Side-chain changes in a minibinder against a Tenacibaculum S1 domain protein

The binder covered a surface of loops and neighbouring strands on an S1 RNA-binding domain-containing protein from Tenacibaculum, where prolines, tyrosines and aliphatic side chains lay among polar and charged ones. All structures and binding effects here were predicted by a model, and experiments might show something different.

Target sequence: MTNKRTIANWEKLKLEIQIGDILYGEVFKVEPYGVYVDINKDFYGIVLAPYIGKRNISLDEFPKLGEKLKVMVIHFSEFNGEFTYVSLSMKKDDIH

Starting binder, 85 residues: MSELLSKLAKKIVKKVDEGKITIKEIPDEIIKLKEENKLSKKEMKILVARVIFELFEELGYSVDELENFVHLHDKTIEKYLKKNQ

Structure prediction before any mutation:
């Protein structure tokens, strides 16, 4: 299995999807700050907690492992000049 | 308990808003409050989530500001939880 998380593939991803695109993905990890989503790309996404759409929700109310989500691309996250993940939103106004 | 955690999160973010602590000091403040209030690991994680909501709602953090905050502070909280298992 080769590593698909490369700079070249990150730049390719930014040509394949754009901010505002609607994607469907599956939750594979839940953290206090958000949920990790497999979007069937070389890179995963994260819905940060404020973009889940419910104010003052508890961790028990976050999307669950294996849950399928409708999400919108809102940002390509880069830290220290490096790619990390695709930021997603599941807020109703974002996903229609 | 969830009312306590919301109150603690608001106190942290109020200190940031008033300039009493910086954003970089929030992980240490969370750890301090966890120890002072004898919060469980689960409760500490809820407090982290509440702080992120307050940064978004009260201070108007953008998605990239939240990303940077989470990225920089995740390792501090993760290290603390690993050390204190």
């Amino acid at each position: 299995m080769t590593n698909k998380r490369t700079i070249a593939n990150w730049e390719k991803l930014k040509l394949e999807i754009q901010i505002g695109d609607i994607l469907y993905g599956e939750v594979f990890k839940v953290e206090p700050y958000g949920v990790y989503v497999d979007i069937n790309k070389d890179f995963y996404g994260i819905v940060l907690a404020p973009y889940i759409g419910k104010r003052n929700i508890s961790l028990d109310e976050f999307p669950k492992l294996g849950e399928k989500l409708k999400v919108m691309v809102i940002h390509f996250s880069e830290f220290n000049g490096e790619f990390t993940y695709v930021s997603l939103s599941m807020k109703k106004d974002d996903i229609h | 308990m969830s009312e306590l955690l919301s109150k603690l999160a608001k106190k942290i973010v109020k200190k940031v808003d008033e300039g009493k602590i910086t954003i970089k000091e929030i992980p240490d403040e969370i750890i301090k409050l966890k120890e002072e209030n004898k919060l469980s690991k689960k409760e500490m994680k809820i407090l982290v989530a509440r702080v992120i909501f307050e940064l978004f709602e009260e201070l108007g953090y953008s998605v990239d500001e939240l990303e940077n905050f989470v990225h920089l502070h995740d390792k501090t909280i993760e290290k603390y939880l690993k050390k204190n298992q």

The binder met this surface with two helices. Helix 3 ran across the target loops bearing P32, Y33, P50 and R55, while helix 4 reached toward target H75, S87 and F79. Each step made a change to the current lead, meaning the best design so far, which at first was the starting binder.

Step 1. I52F, in helix 3, was expected to hurt binding and was dropped. Isoleucine lay against target Y33 and P50, and phenylalanine kept the same partners. Elsewhere, binder V70 reached target F83 and binder D74 formed a hydrogen bond to target Y33, so the contacts did not explain the setback.

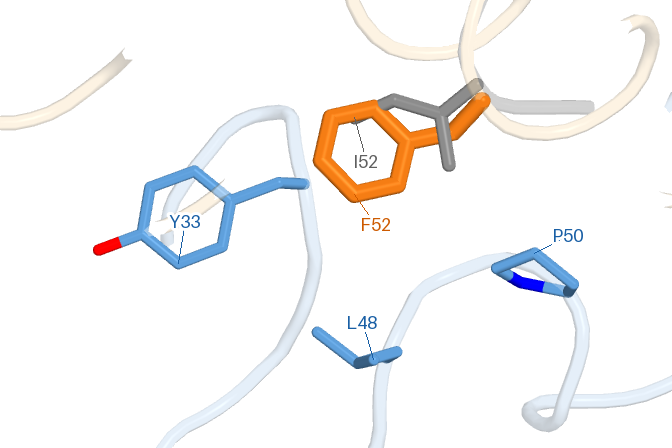
I52F beside target Y33, L48 and P50, with the old side chain gray, the new one orange and target residues blue. Throughout, dashed lines are the polar contacts of just the one model drawn; the text goes by what most predictions agree on, which may be fewer bonds.

Step 2. R50K, also in helix 3, left predicted binding about the same and was not kept. Arginine only grazed target N56, I57 and S58, and lysine made no lasting contact. Exchanging one positive side chain for another probably disturbed little at such a loose contact.

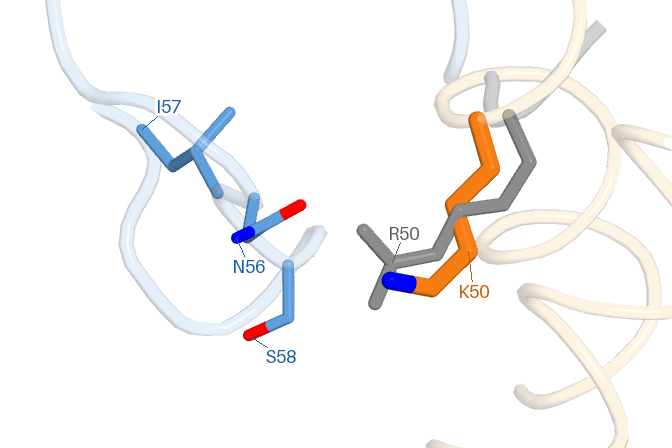
R50K with target N56, I57 and S58.

Step 3. F56N was expected to hurt, so the current lead stood. The helix 3 phenylalanine had rested on target P50 and Y51, whereas asparagine reached only P50. New hydrogen bonds from binder R50 to target N56 and from binder D64 to target H75 apparently did not make up for the lost aromatic packing.

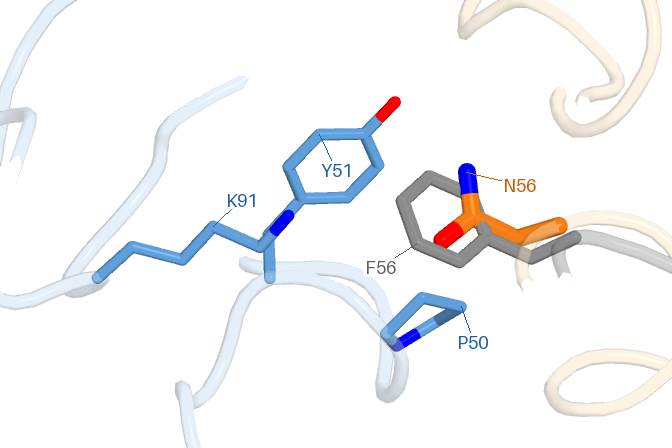
F56N near target P50, Y51 and K91.

Step 4. K45G made no clear difference to expected binding and was set aside. Lysine in helix 3 had leaned on target P32, while glycine merely brushed P32 and L59. That the side chain could be removed entirely suggested it contributed little.

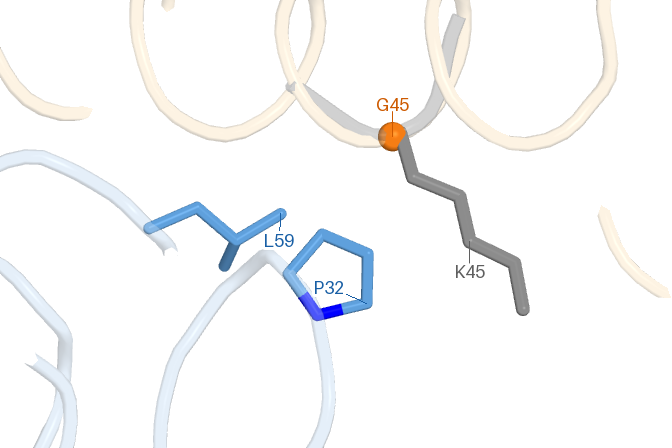
K45G alongside target P32 and L59.

Step 5. K42I was expected neither to help nor to hurt, and lysine stayed. Neither side chain held a contact with the target from this part of helix 3, so the added hydrophobic surface presumably had nothing to bury itself against.

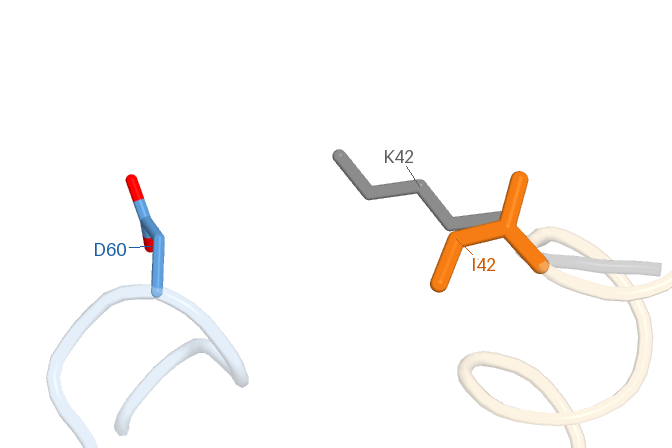
K42I shown with target D60.

Step 6. With F53Q, predicted binding hardly moved, and the change was not adopted. The ring in helix 3 had covered target A49, P50 and I57; glutamine instead hydrogen-bonded to the backbone of target A49. Binder D74 gained a hydrogen bond to target Y33, while binder E67 lost its packing against target H75. The polar gains may have balanced the packing losses.

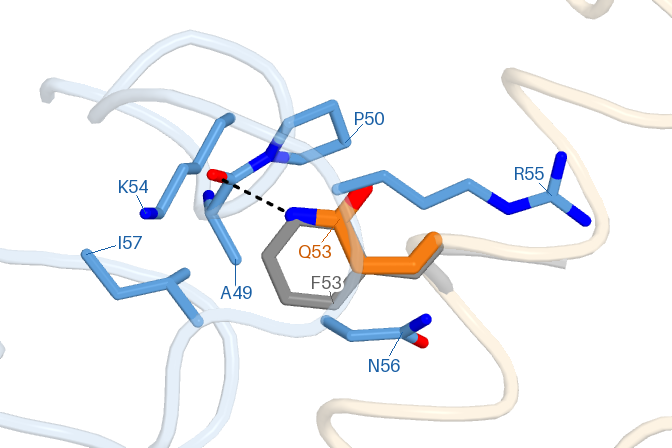
F53Q among target A49, P50, R55 and I57.

Step 7. A49L was expected to help greatly and gave the new current lead. Alanine in helix 3 had touched target P32, but leucine extended to target I57, L59 and F62. Burying a larger nonpolar side chain in this hydrophobic cluster was the likely reason for the gain. Binder F53 also spread onto target K54 and R55. The improvement came even though binder K10 approached the like-charged target R55, and binder V63 and E67 lost packing against target I74 and H75, respectively.

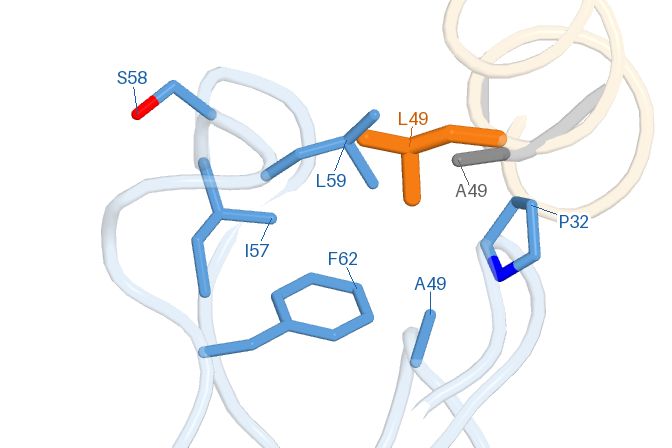
A49L with target P32, I57, L59 and F62.

Step 8. H73Y, in helix 4, was expected to help and was carried forward with A49L. Both rings lay against target Y33, but the larger tyrosine may have offered a better aromatic fit. Binder D74 also settled against Y33, and binder V63 and E67 recovered their lost packing. Binder E78 was no longer near the like-charged target E31, which may have contributed, although binder D64 lost a hydrogen bond to target H75.

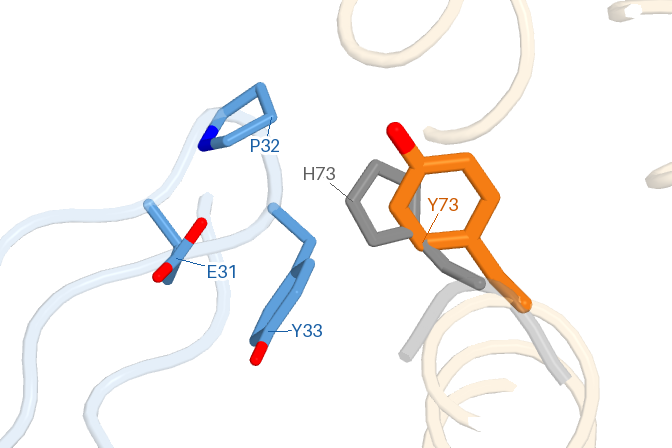
H73Y beside target E31, P32 and Y33.

Step 9. I52F, now made on the lead carrying A49L+H73Y, was again expected to hurt and was discarded. Isoleucine had bridged target Y33 and P50, while phenylalanine held only Y33. Taken with step 1, this suggested that a rigid ring fitted the space less well than a compact aliphatic side chain.

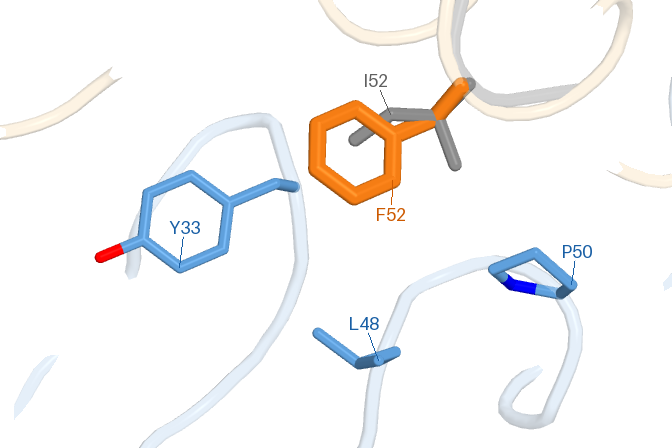
I52F in the A49L+H73Y binder, with target Y33, L48 and P50.

Step 10. L49I was expected to hurt badly, and leucine remained. In the current lead, leucine met target S58, L59 and F62. Isoleucine kept L59 and F62 but exchanged S58 for P32, and binder D74 stopped packing against target Y33. Since the two residues are isomers, shape was the probable cause: isoleucine branches nearer the backbone and may have filled the cluster poorly.

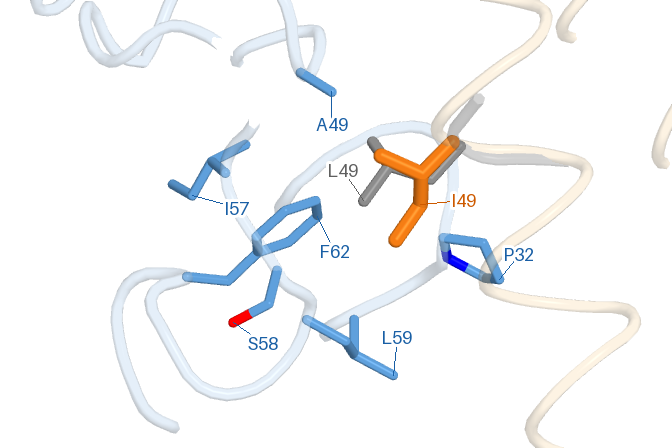
L49I among target P32, S58, L59 and F62.

Step 11. E67R, in helix 4, was predicted to be neutral and was not retained. Glutamate had hydrogen-bonded to target H75 and S87 and lain against H75, S77, F79 and Y85. Arginine kept target S77 and Y85 and bonded to the backbone of target E78, while binder D64 took up H75. Tolerance of a charge reversal suggested that no acid was needed here.

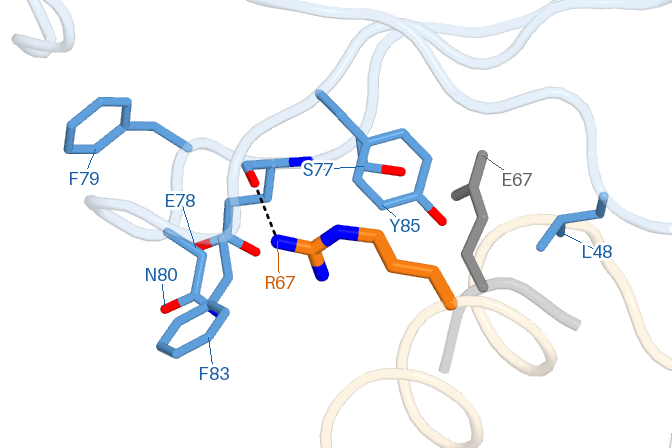
E67R near target S77, E78, F79 and Y85.

Step 12. V63W was expected to hurt severely and was rejected. The helix 4 valine had nestled against target Y51, I74 and H75, whereas tryptophan lay on L48, H75 and S87. Binder E67 lost its hydrogen bonds to target H75 and S87, along with its packing on H75. The bulky indole seemed to have crowded that site while abandoning target Y51.

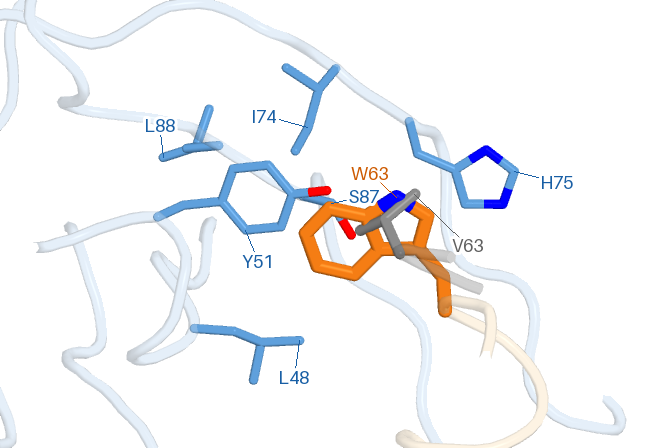
V63W with target L48, Y51, I74, H75 and S87.

Step 13. E67L was expected to help, and it joined A49L+H73Y in the current lead. Leucine gave up the glutamate's contacts, hydrogen bonds included, and settled on target I46 and L48, a nonpolar strand surface. Binder L66 also reached target L48, and binder D64 hydrogen-bonded to target H75, though binder V63 left target I74. Covering this hydrophobic patch was probably worth more than the polar contacts it replaced.

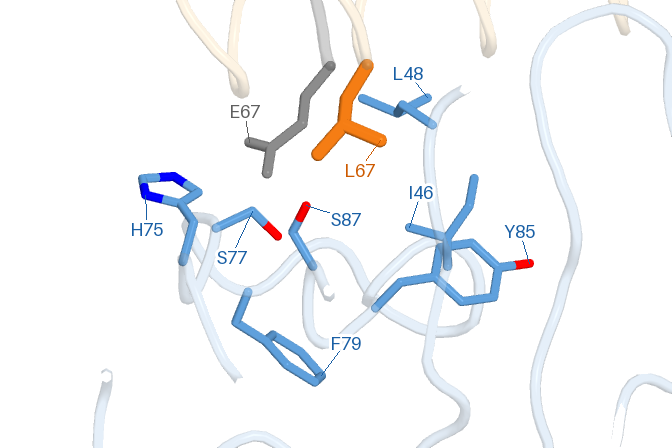
E67L alongside target I46, L48, H75 and S87.

Step 14. H71N brought no appreciable shift in expected binding, so histidine was kept. The helix 4 histidine had rested against target F83, and asparagine only skimmed target N80. The ring contact with this loop therefore appeared dispensable.

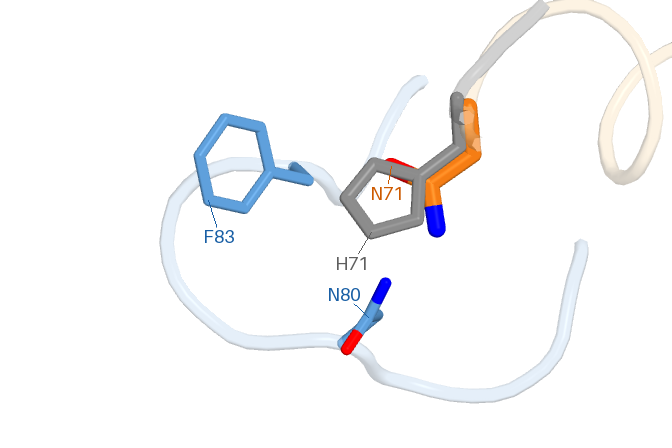
H71N beside target N80 and F83.

Step 15. K45M left predicted binding level and was not taken up. Methionine preserved the lysine's contact with target P32 and added L59. With glycine also neutral in step 4, this position seemed to matter little whether contact was added or removed.

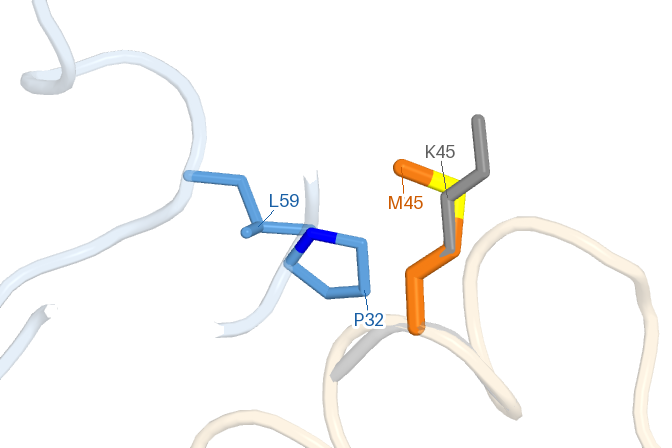
K45M with target P32 and L59.

Step 16. For V63K, the expectation was neither help nor harm, and valine stayed. Lysine retained target Y51 and H75 and added I74, while binder V70 reached target F83. Its slender, flexible chain could plausibly supply nonpolar contact without the crowding inferred for tryptophan.

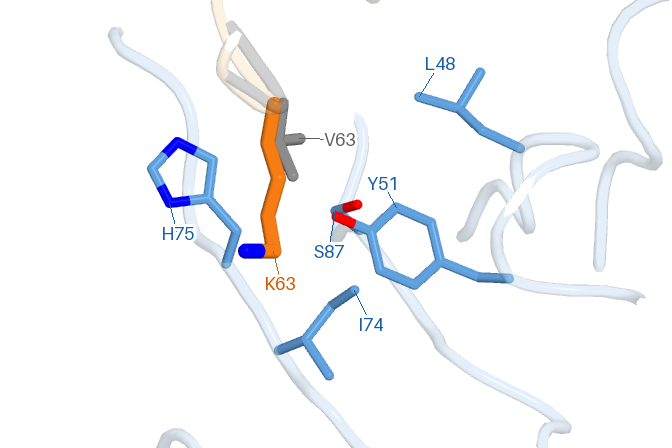
V63K near target Y51, I74 and H75.

Step 17. E57Q, in helix 3, had essentially no predicted effect and was passed over. Glutamine still lay along target R55 but could not form the glutamate's salt bridge. That charge pair was apparently worth little, as is common where water competes for both partners.

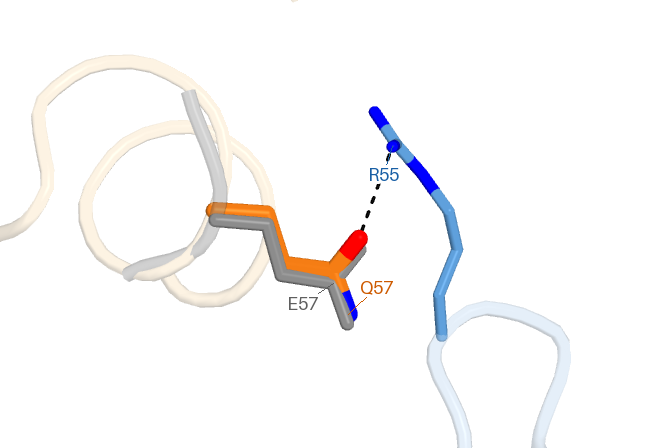
E57Q shown with target R55.

Step 18. F53P was expected to hurt greatly and was dropped. Phenylalanine had spanned target A49, P50, K54, R55 and I57, of which proline retained only R55. Binder D74 also came near the like-charged target E31, although binder K10 moved clear of R55. Glutamine had been tolerated here in the starting binder, so loss of the ring may not have been the whole cause. Proline, which lacks a backbone amide hydrogen, probably also distorted helix 3.

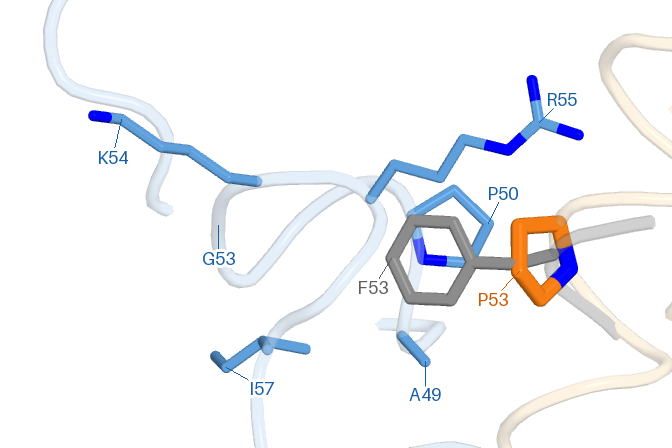
F53P among target A49, P50, K54, R55 and I57.

Step 19. L67A was expected to hurt, and leucine was retained. Alanine touched target Y85 but no longer reached I46 and L48, and binder R50 lost a hydrogen bond to the backbone of target I57. This supported the inference that leucine's benefit came from reaching the nonpolar strand, beyond simply removing a charge.

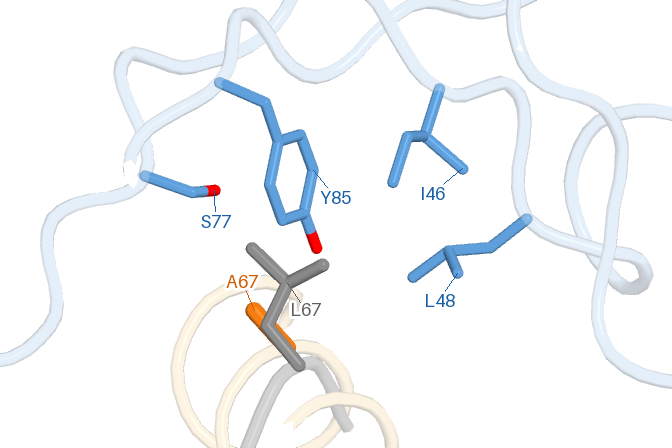
L67A with target I46, L48, S77 and Y85.

The best design overall was the lead from step 13, carrying A49L+E67L+H73Y. It was predicted to bind far better than the starting binder, and its interface was modelled with confidence.

Final binder: MSELLSKLAKKIVKKVDEGKITIKEIPDEIIKLKEENKLSKKEMKILVLRVIFELFEELGYSVDELLNFVHLYDKTIEKYLKKNQ

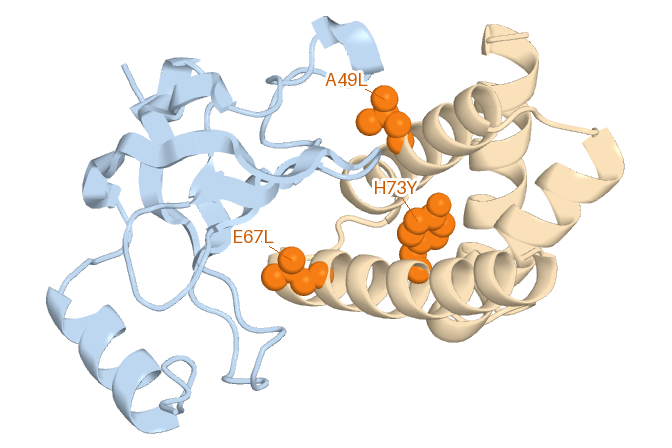
The whole final complex, with the target pale blue, the binder pale orange and the side chains changed by A49L+E67L+H73Y as orange spheres.

The predictions favored well-fitted nonpolar side chains on helices 3 and 4. The largest gain came from leucine at binder position 49, against target I57, L59 and F62. Leucine at binder 67, over target I46 and L48, and tyrosine at binder 73, against target Y33, each added to it. Isoleucine at binder 52, also on Y33, and phenylalanine at binder 56, on target P50 and Y51, were worth preserving. Binder 53 accepted phenylalanine or, in the starting design, glutamine, and binder 63 accepted valine or lysine. The changes tried at binder 42, 45, 50, 57 and 71 made little predicted difference.

The predictions disfavored rings too large for their sites, namely phenylalanine at binder 52 and tryptophan at 63, and side chains too short to cover their patches, namely asparagine at 56 and alanine at 67. They also weighed heavily against isoleucine in place of leucine at binder 49, and against proline within the helix at 53.